# Side-chain replacements in a minibinder against an actinomycete PAS domain protein

The target is a PAS domain-containing protein from Actinomycetes, and the sequence used may cover only one of its domains.

Target sequence: MGRFTSPHRTGTRQSISPWIDYAALFSATPSPCLVLDPDLVIVDVNQAYLRATGRTAEDLIGQHILAAFPDNPGDPNADGVQNLRASLHRVLASQKPDSMGLQKYDIPLAGSPGTFEERWWCPINTPVLAPDGRLSWIIHRVEDVTELVRSAVRSGPQTAAGRGCGRR

The binder is a helical minibinder of 69 residues.

Starting design: MFLEDLYDMYEDGEIDKEEYKRRTREFRAERVGPDTTFEEYIERTNAELPEQIAHYEERQAARAARRRR

Co-folded model of the target and the binder:
């Protein structure tokens, strides 16, 4: 449990920490995040993630993450599902964060069934452990780096993978 | 059966999207019922992790073997 220790230890002084609305913080955070349970089912998603992917919470909550984000059928080399699945299983096995590096993962174009838009992402999958070390959740955070990738292609075809996500 | 096996059945076309959704809801309802505590859920899922991981690894090895052919 990574919660703040309350300063309310001697007497009636109230701690500001119990006033923190973590649901509101998660919802307002500009970094696109969703939360998986140990079954890899989406149990929560913030507004930034919904905006980045064009999805709704109703559409995502309760789904296995791989089913929620299928590969673009128009790209025979699509490997987003394969790479995401592998990263999540590395997290399950190691209980340590996994940075996926630069990933091409096209998303459906709103209003055009079967049509996908090219997107490039920098996903990080981070386990949230209980105090006893058991896995409670996985945070799946992404950042849309499509503009950065397209800019790098215009400048010359060096590997864009390292430039898009930083060097971690 | 793991939930991920249900996803594989859907991806392979053995069940359609509506059947996949229905079975996923049933899996979740059995797993996370109205009286299920957080501790019970975490205990059960973590107890299953070694088998789930081994199951995934076995399938990855089978895929690699087919590609070598």
């Amino acid at each position: 449990m990574g919660r703040f220790t309350s300063p309310h230890r001697t007497g009636t002084r109230q701690s500001i920490s119990p006033w923190i609305d973590y649901a509101a913080l998660f919802s307002a955070t500009p970094s696109p995040c969703l939360v998986l349970d140990p079954d890899l089912v989406i149990v929560d998603v913030n507004q930034a993630y919904l905006r980045a992917t064009g999805r709704t919470a109703e559409d995502l909550i309760g789904q296995h993450i791989l089913a929620a984000f299928p590969d673009n059928p128009g790209d025979p080399n699509a490997d987003g599902v394969q790479n995401l699945r592998a990263s999540l299983h590395r997290v399950l096995a190691s209980q340590k964060p996994d940075s996926m590096g630069l990933q091409k993962y096209d998303i459906p174009l709103a209003g055009s069934p079967g049509t996908f838009e090219e997107r490039w992402w920098c996903p990080i999958n981070t386990p949230v452990l209980a105090p006893d070390g058991r896995l409670s959740w996985i945070i799946h955070r992404v950042e849309d780096v499509t503009e950065l990738v397209r800019s790098a292609v215009r400048s010359g075809p060096q590997t864009a993978a390292g430039r898009g996500c930083g060097r971690r | 059966m793991f939930l991920e096996d249900l996803y594989d059945m859907y991806e392979d076309g053995e069940i359609d999207k509506e059947e996949y959704k229905r079975r996923t809801r049933e899996f979740r309802a059995e797993r996370v019922g109205p009286d299920t505590t957080f501790e019970e859920y975490i205990e059960r899922t973590n107890a299953e992790l070694p088998e789930q991981i081994a199951h995934y690894e076995e399938r990855q090895a089978a895929r690699a073997a087919r590609r070598r052919r």

The site on the target includes an acidic stretch (D37, P38, D39 and nearby V41), a patch around H64 and A67, a helix bearing R85, H89, L92 and A93, and the segment from R134 to W137. All structures and outcomes here come from a computational model, and none is measured in an experiment. Each mutant is built from the running best, initially the starting design, and compared with it. Replacements always refer to binder positions.

## Binder contacts with the target's charged residues and L135 loop

Mutant 1 combines E to D at position 4, E to D at position 11 and R to P at position 28. Binder E4 forms a salt bridge with target R85 and a hydrogen bond with H89, while binder E11 has no stable contact. Binder R28 pairs with target D37 and D39 and lies against V41. Predicted binding drops sharply with these replacements, and the model finds no reliable pose. Proline removes a positive charge and tends to disrupt helices, and aspartate has less reach than glutamate, so several causes are plausible.

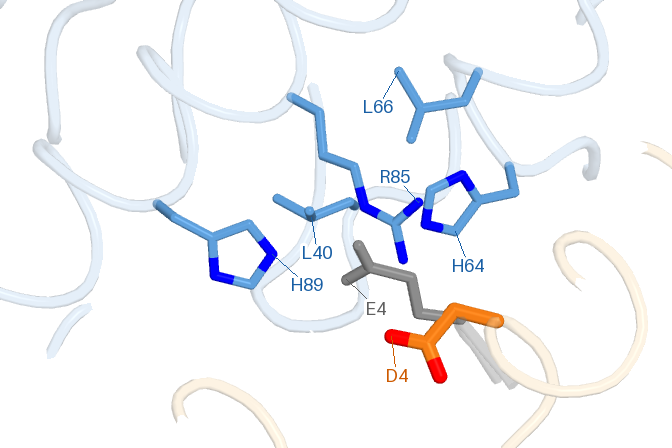
E to D at position 4, overlaid on the starting pose near target H64, R85 and H89, with the old side chain gray, the new one orange and target residues blue. The close-ups each come from a single predicted structure, whose polar contacts are dashed; the text follows the consensus of the predictions, so the two can differ.

Mutant 2 carries R to F at position 28 and N to E at position 46. Binder R28 serves the target's aspartate pair, and binder N46 rests on target R134 and L135, hydrogen bonding to the L135 backbone. Relative to the running best, the pair is predicted to be highly detrimental to binding. No dependable pose emerges. Phenylalanine cannot form salt bridges and glutamate lacks asparagine's amide, so either could be responsible.

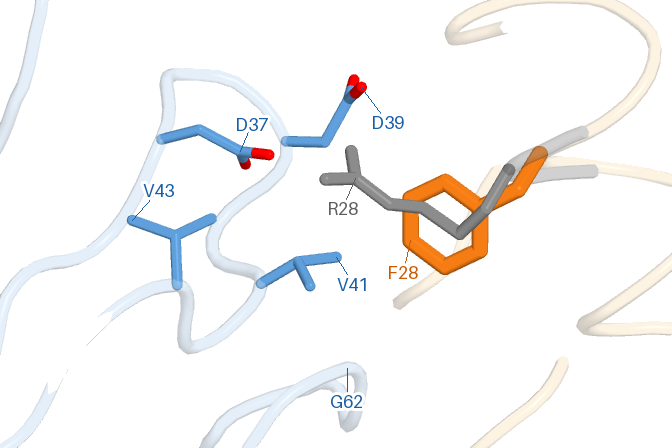
R to F at position 28, overlaid on the starting pose beside target D37, D39 and V41.

Mutant 3 changes only N to S at position 46, the residue that bonds to the target's L135 backbone. As a result, predicted affinity is lost. Binder S46 still touches target R134 but no longer holds L135. Elsewhere, binder Y41 loses its hydrogen bond to target D39, and binder Q52 gains one to the backbone of target P38. The shorter serine probably reaches the loop less well in this setting.

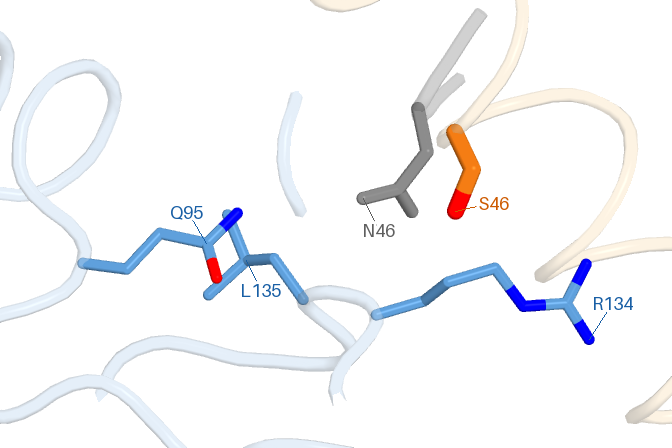
N to S at position 46, with target Q95, R134 and L135.

Mutant 4 pairs N to R at position 46 with L to Q at position 49. Both original residues lie against target L135. Set against the running best, this variant is predicted to be a much weaker binder. Its placement on the target is uncertain. Arginine may be repelled by target R134, and glutamine may be too polar for a leucine contact, but the two effects cannot be separated.

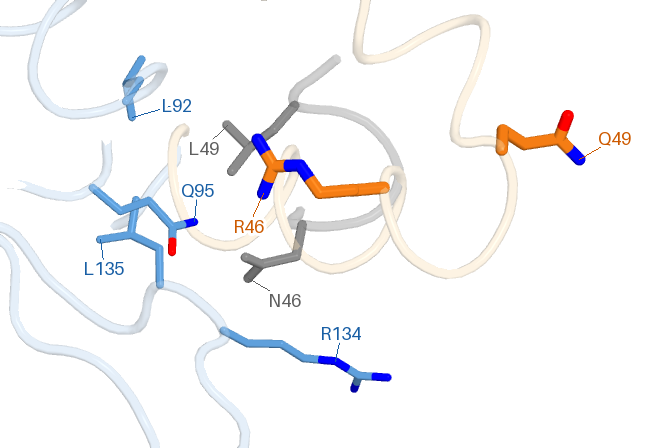
N to R at position 46 and L to Q at position 49, overlaid on the starting pose near target L92, R134 and L135.

Mutant 5 makes E to I at position 43 and L to S at position 49. Binder E43 only grazes target R134, while binder L49 contacts target L135. The prediction is clear: this variant binds far worse. The model cannot place it with confidence. Losing the leucine's nonpolar surface is a reasonable explanation, although the replacement at position 43 may contribute.

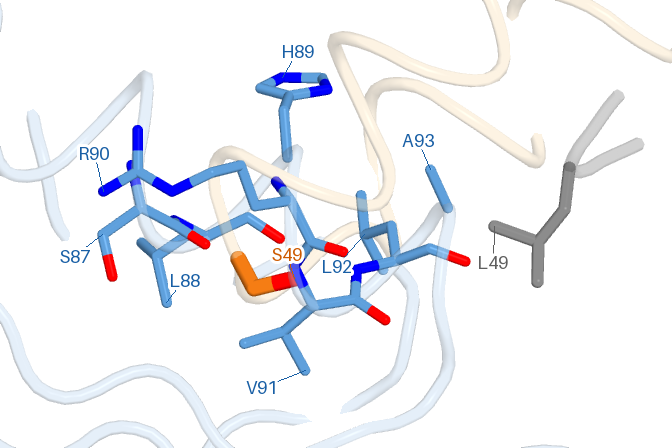
L to S at position 49, overlaid on the starting pose beside target H89, L92 and A93.

Mutant 6 has R to Y at position 28 and N to E at position 46, again replacing the binder's partners for target D37, D39 and L135. It shows much poorer predicted binding, with no trustworthy pose. Tyrosine adds a hydroxyl to the ring tried earlier but still supplies no positive charge. Because both aromatic mutants also carry E46, the cost of losing binder R28 alone remains unknown.

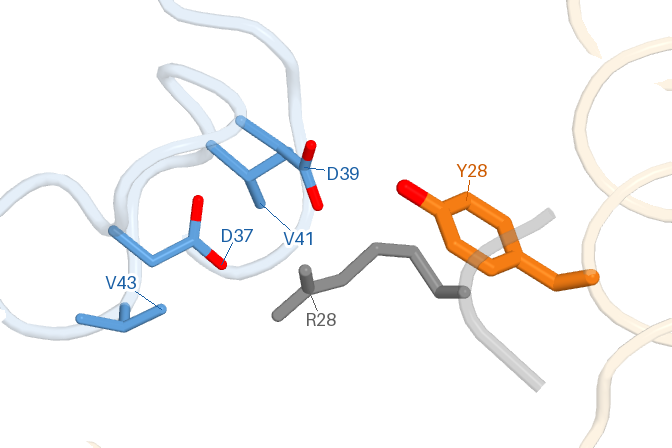
R to Y at position 28, overlaid on the starting pose with target D37, D39 and V41.

Mutant 7 combines E to T at position 4 with R to H at position 31. Binder E4 engages target R85 and H89, and binder R31 forms a salt bridge with target D39. Modelled binding falls steeply. Binder T4 keeps only a hydrogen bond to R85, and binder H31 makes no lasting contact. A new salt bridge from binder E11 to target R85 apparently does not make up for exchanging these long, charged side chains for shorter, largely neutral ones.

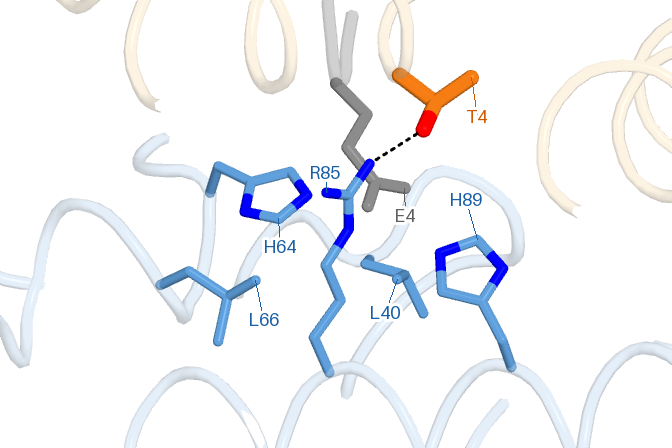
E to T at position 4, with target H64, R85 and H89.

Mutant 8 introduces R to K at position 31 and Y to K at position 41. Binder R31 pairs with target D39, while binder Y41 hydrogen bonds to target D37 and D39 and lies against D37 and P38. These replacements are expected to be strongly detrimental to binding. Binder K31 preserves the salt bridge, but K41 has no stable partner. This points toward loss of the tyrosine, without isolating it, and suggests that positive charge alone does not satisfy the acidic stretch.

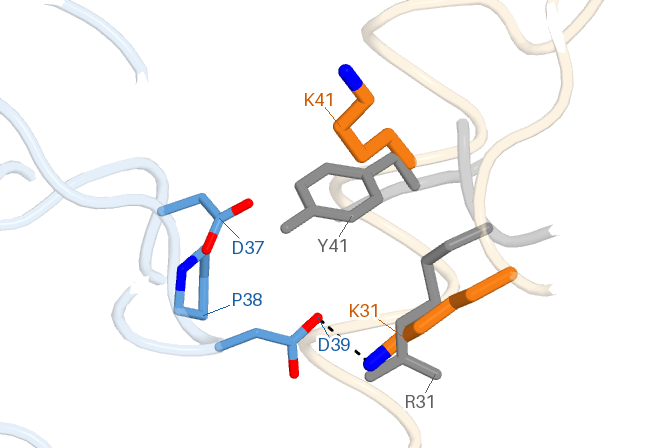
Y to K at position 41 and R to K at position 31, with target D37, P38 and D39.

Mutant 9 carries E to R at position 4 and E to D at position 43. Binder E4 is paired with target R85, and binder E43 is at the edge of target R134. A great deal of predicted affinity is lost as a result, and no reliable pose is found. Charge reversal opposite R85 is the likelier cause, since it would turn attraction into repulsion, though neither replacement is tested alone.

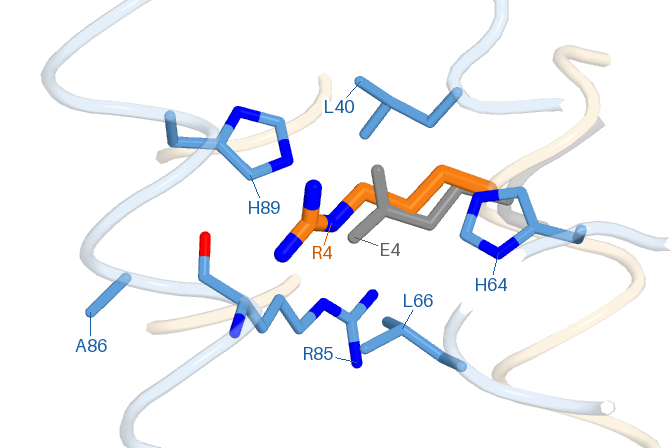
E to R at position 4, overlaid on the starting pose near target H64, R85 and H89.

## The target's A67 patch and W137 strand

Mutant 10 changes Y to F at position 20, where the binder's tyrosine rests on target A67. Set against the running best, this variant is a stronger predicted binder. Binder F20 lies against both A67 and H64 of the target, and binder E4 and Y7 also gain contact with H64, although Y7 leaves A67. Removing the hydroxyl probably lets the ring settle more easily on this patch. The replacement is carried forward in the new running best.

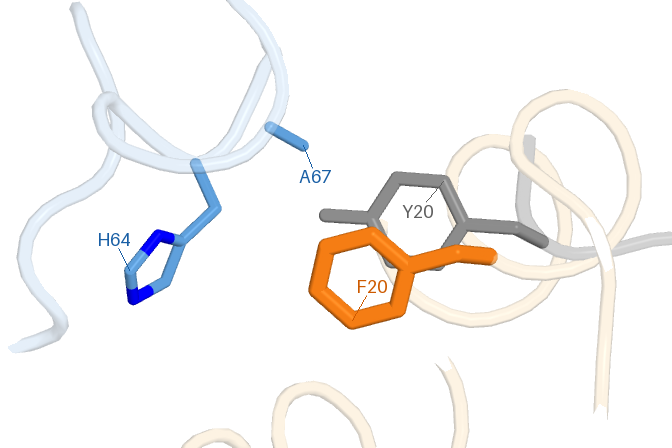
Y to F at position 20, with target H64 and A67.

Mutant 11 adds Y to L at position 10 and N to S at position 46. In the running best, binder Y10 contacts target A67, and binder N46 holds target R134 and L135. In the model, this variant binds the target worse. Binder L10 hardly reaches A67, while S46 keeps the backbone hydrogen bond but loses its packing against L135. Both side chains are smaller, and reduced contact may explain the decline. Neither is kept.

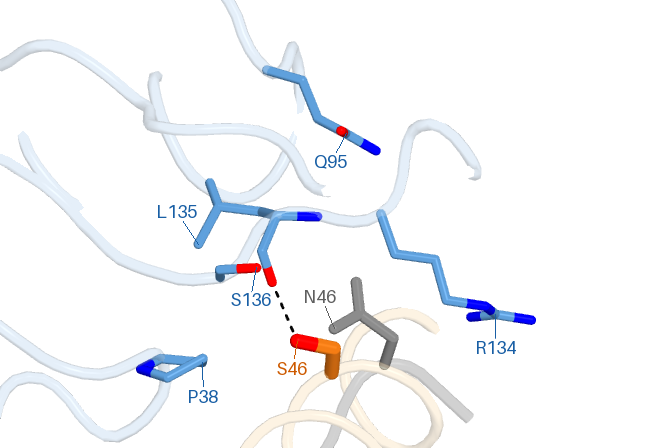
N to S at position 46, with target P38, R134, L135 and S136.

Mutant 12 combines F to Y at position 38 with N to S at position 46. Binder F38 lies against target S136 and W137, and binder N46 against target R134 and L135. This variant shows better predicted binding. Binder Y38 hydrogen bonds to S136, and S46 touches only R134. Binder E43 gains a salt bridge with target R134, while binder R31 loses its bridge to target D39. Given serine's earlier results, the added tyrosine hydroxyl is a plausible source of the gain, but it is not tested alone. Both replacements join the running best.

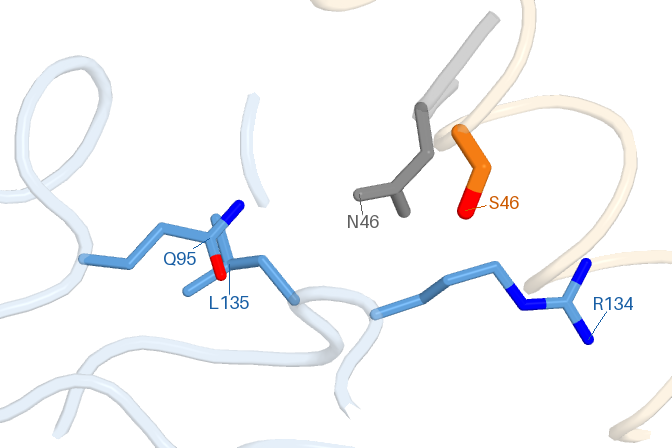
N to S at position 46, with target Q95, R134 and L135.

## Binder positions facing target P38, A67 and R85

Mutant 13 makes Q to I at position 52, where the binder's glutamine hydrogen bonds to the backbone of target P38. Predicted binding drops with this replacement. Binder I52 only brushes target P38, D39, H89 and L92. Binder E48 now sits near the like-charged target D39, and binder E4 loses its hydrogen bonds to target H64 and the R85 backbone. In this background, isoleucine appears to give up a polar contact for little packing.

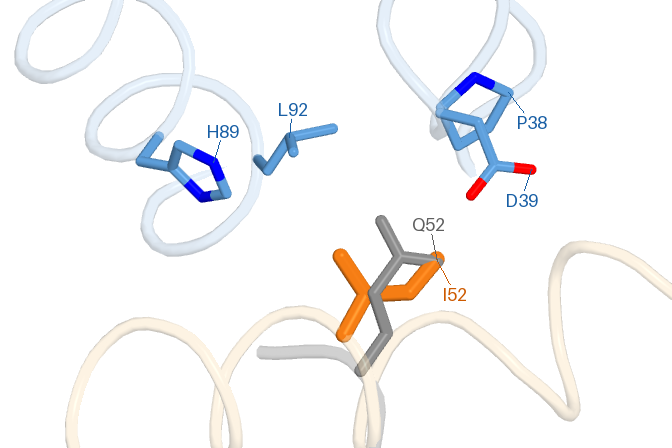
Q to I at position 52, with target P38, D39, H89 and L92.

Mutant 14 changes only Y to L at position 10, removing a ring that rests on target A67. Relative to the running best, the replacement is predicted to be detrimental to binding. Binder L10 makes marginal contact with A67, binder F27 leaves target D39, and binder Q52 loses its bond to target P38. Leucine may be too short to reach A67 well in this arrangement.

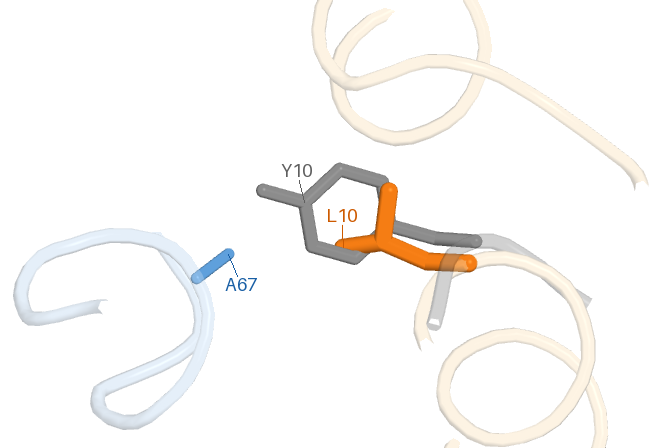
Y to L at position 10, with target A67.

Mutant 15 combines E to N at position 4, Y to G at position 38 and E to K at position 39. Binder E4 engages target H64, R85 and H89, binder Y38 bonds to target S136, and binder E39 forms a salt bridge with target R134. As a result of these replacements, computed affinity suffers a large loss. Binder N4 hydrogen bonds to R85 and H89 but cannot form a salt bridge, and binder G38 and K39 make no consistent contact. Lost charge pairing, the missing ring and glycine's poor helix propensity could all contribute.

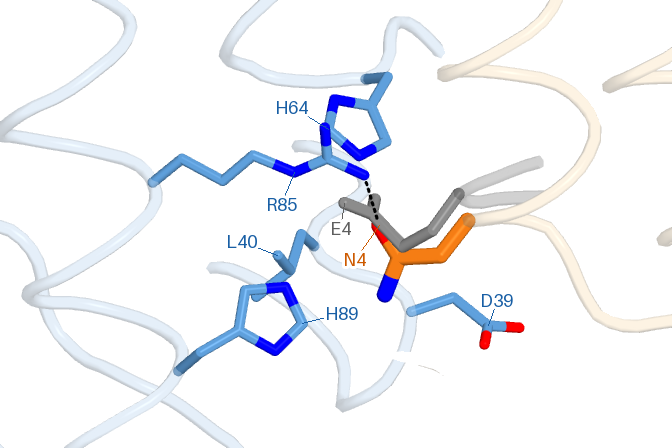
E to N at position 4, with target H64, R85 and H89.

Mutant 16 carries Y to L at position 10, V to A at position 32 and Q to I at position 52. Binder Y10 contacts target A67, binder V32 has no stable target contact, and binder Q52 bonds to the backbone of target P38. Compared with the running best, this variant is predicted to be a stronger binder. Binder L10 now sits against A67, while A32 and I52 have no persistent partners. At the acidic stretch, binder R28 gains a salt bridge with target D39, binder Y38 a hydrogen bond to target D37, and binder Y41 packing against D39.

The local contacts do not explain why two individually unfavorable replacements succeed alongside A32. A small shift in how the binder's helices sit is possible, but no single replacement can be credited. All three are kept.

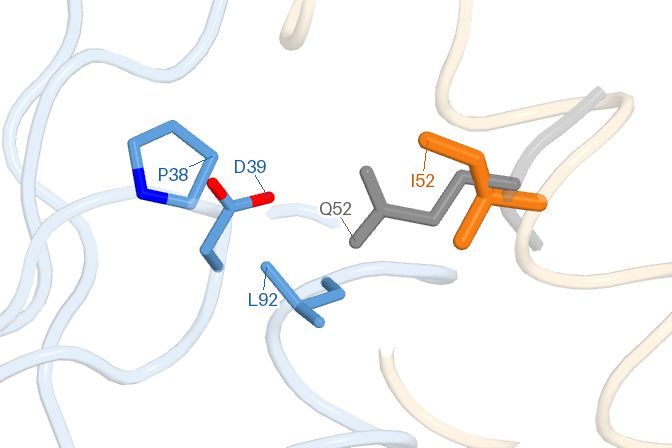
Q to I at position 52, with target P38, D39 and L92.

## The complete interface

Mutant 16 is the best design overall, with a confidently modelled interface and far better predicted binding than the start. It carries L10, F20, A32, Y38, S46 and I52.

Final design: MFLEDLYDMLEDGEIDKEEFKRRTREFRAERAGPDTTYEEYIERTSAELPEIIAHYEERQAARAARRRR

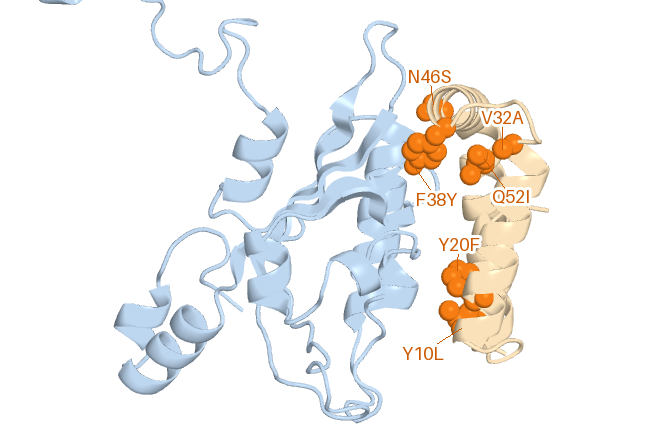
The final complex, with the target pale blue, the binder pale orange and side chains that differ from the start shown as orange spheres.

The predictions favor a binder that matches the target's charges. Glutamate at binder position 4, supported by D8 and E11, faces target R85. Arginine at binder position 28 and tyrosine at position 41 meet target D37 and D39. Every mutant replacing binder E4, R28 or Y41 fares far worse in the model, although each also carries other replacements.

Around these polar contacts, the predictions favor nonpolar packing. Phenylalanine at binder position 20 suits target H64 and A67, and is the only gain traced to a single replacement. In the final model, binder I42 covers target P38 and W137, binder L49 and I53 meet target L92, and binder Y56 lies against target R85 and H89. Tyrosine at binder position 38 offers both a ring for target W137 and a hydroxyl for a nearby polar partner.

The predictions argue against shortening position 4 or reversing its charge, and against proline or aromatic residues at 28, glycine at 38, lysine at 41, charged residues at 46 and polar residues at 49. Leucine at 10, serine at 46 and isoleucine at 52 are favored only in combination with other replacements, since each lowers predicted binding when introduced alone.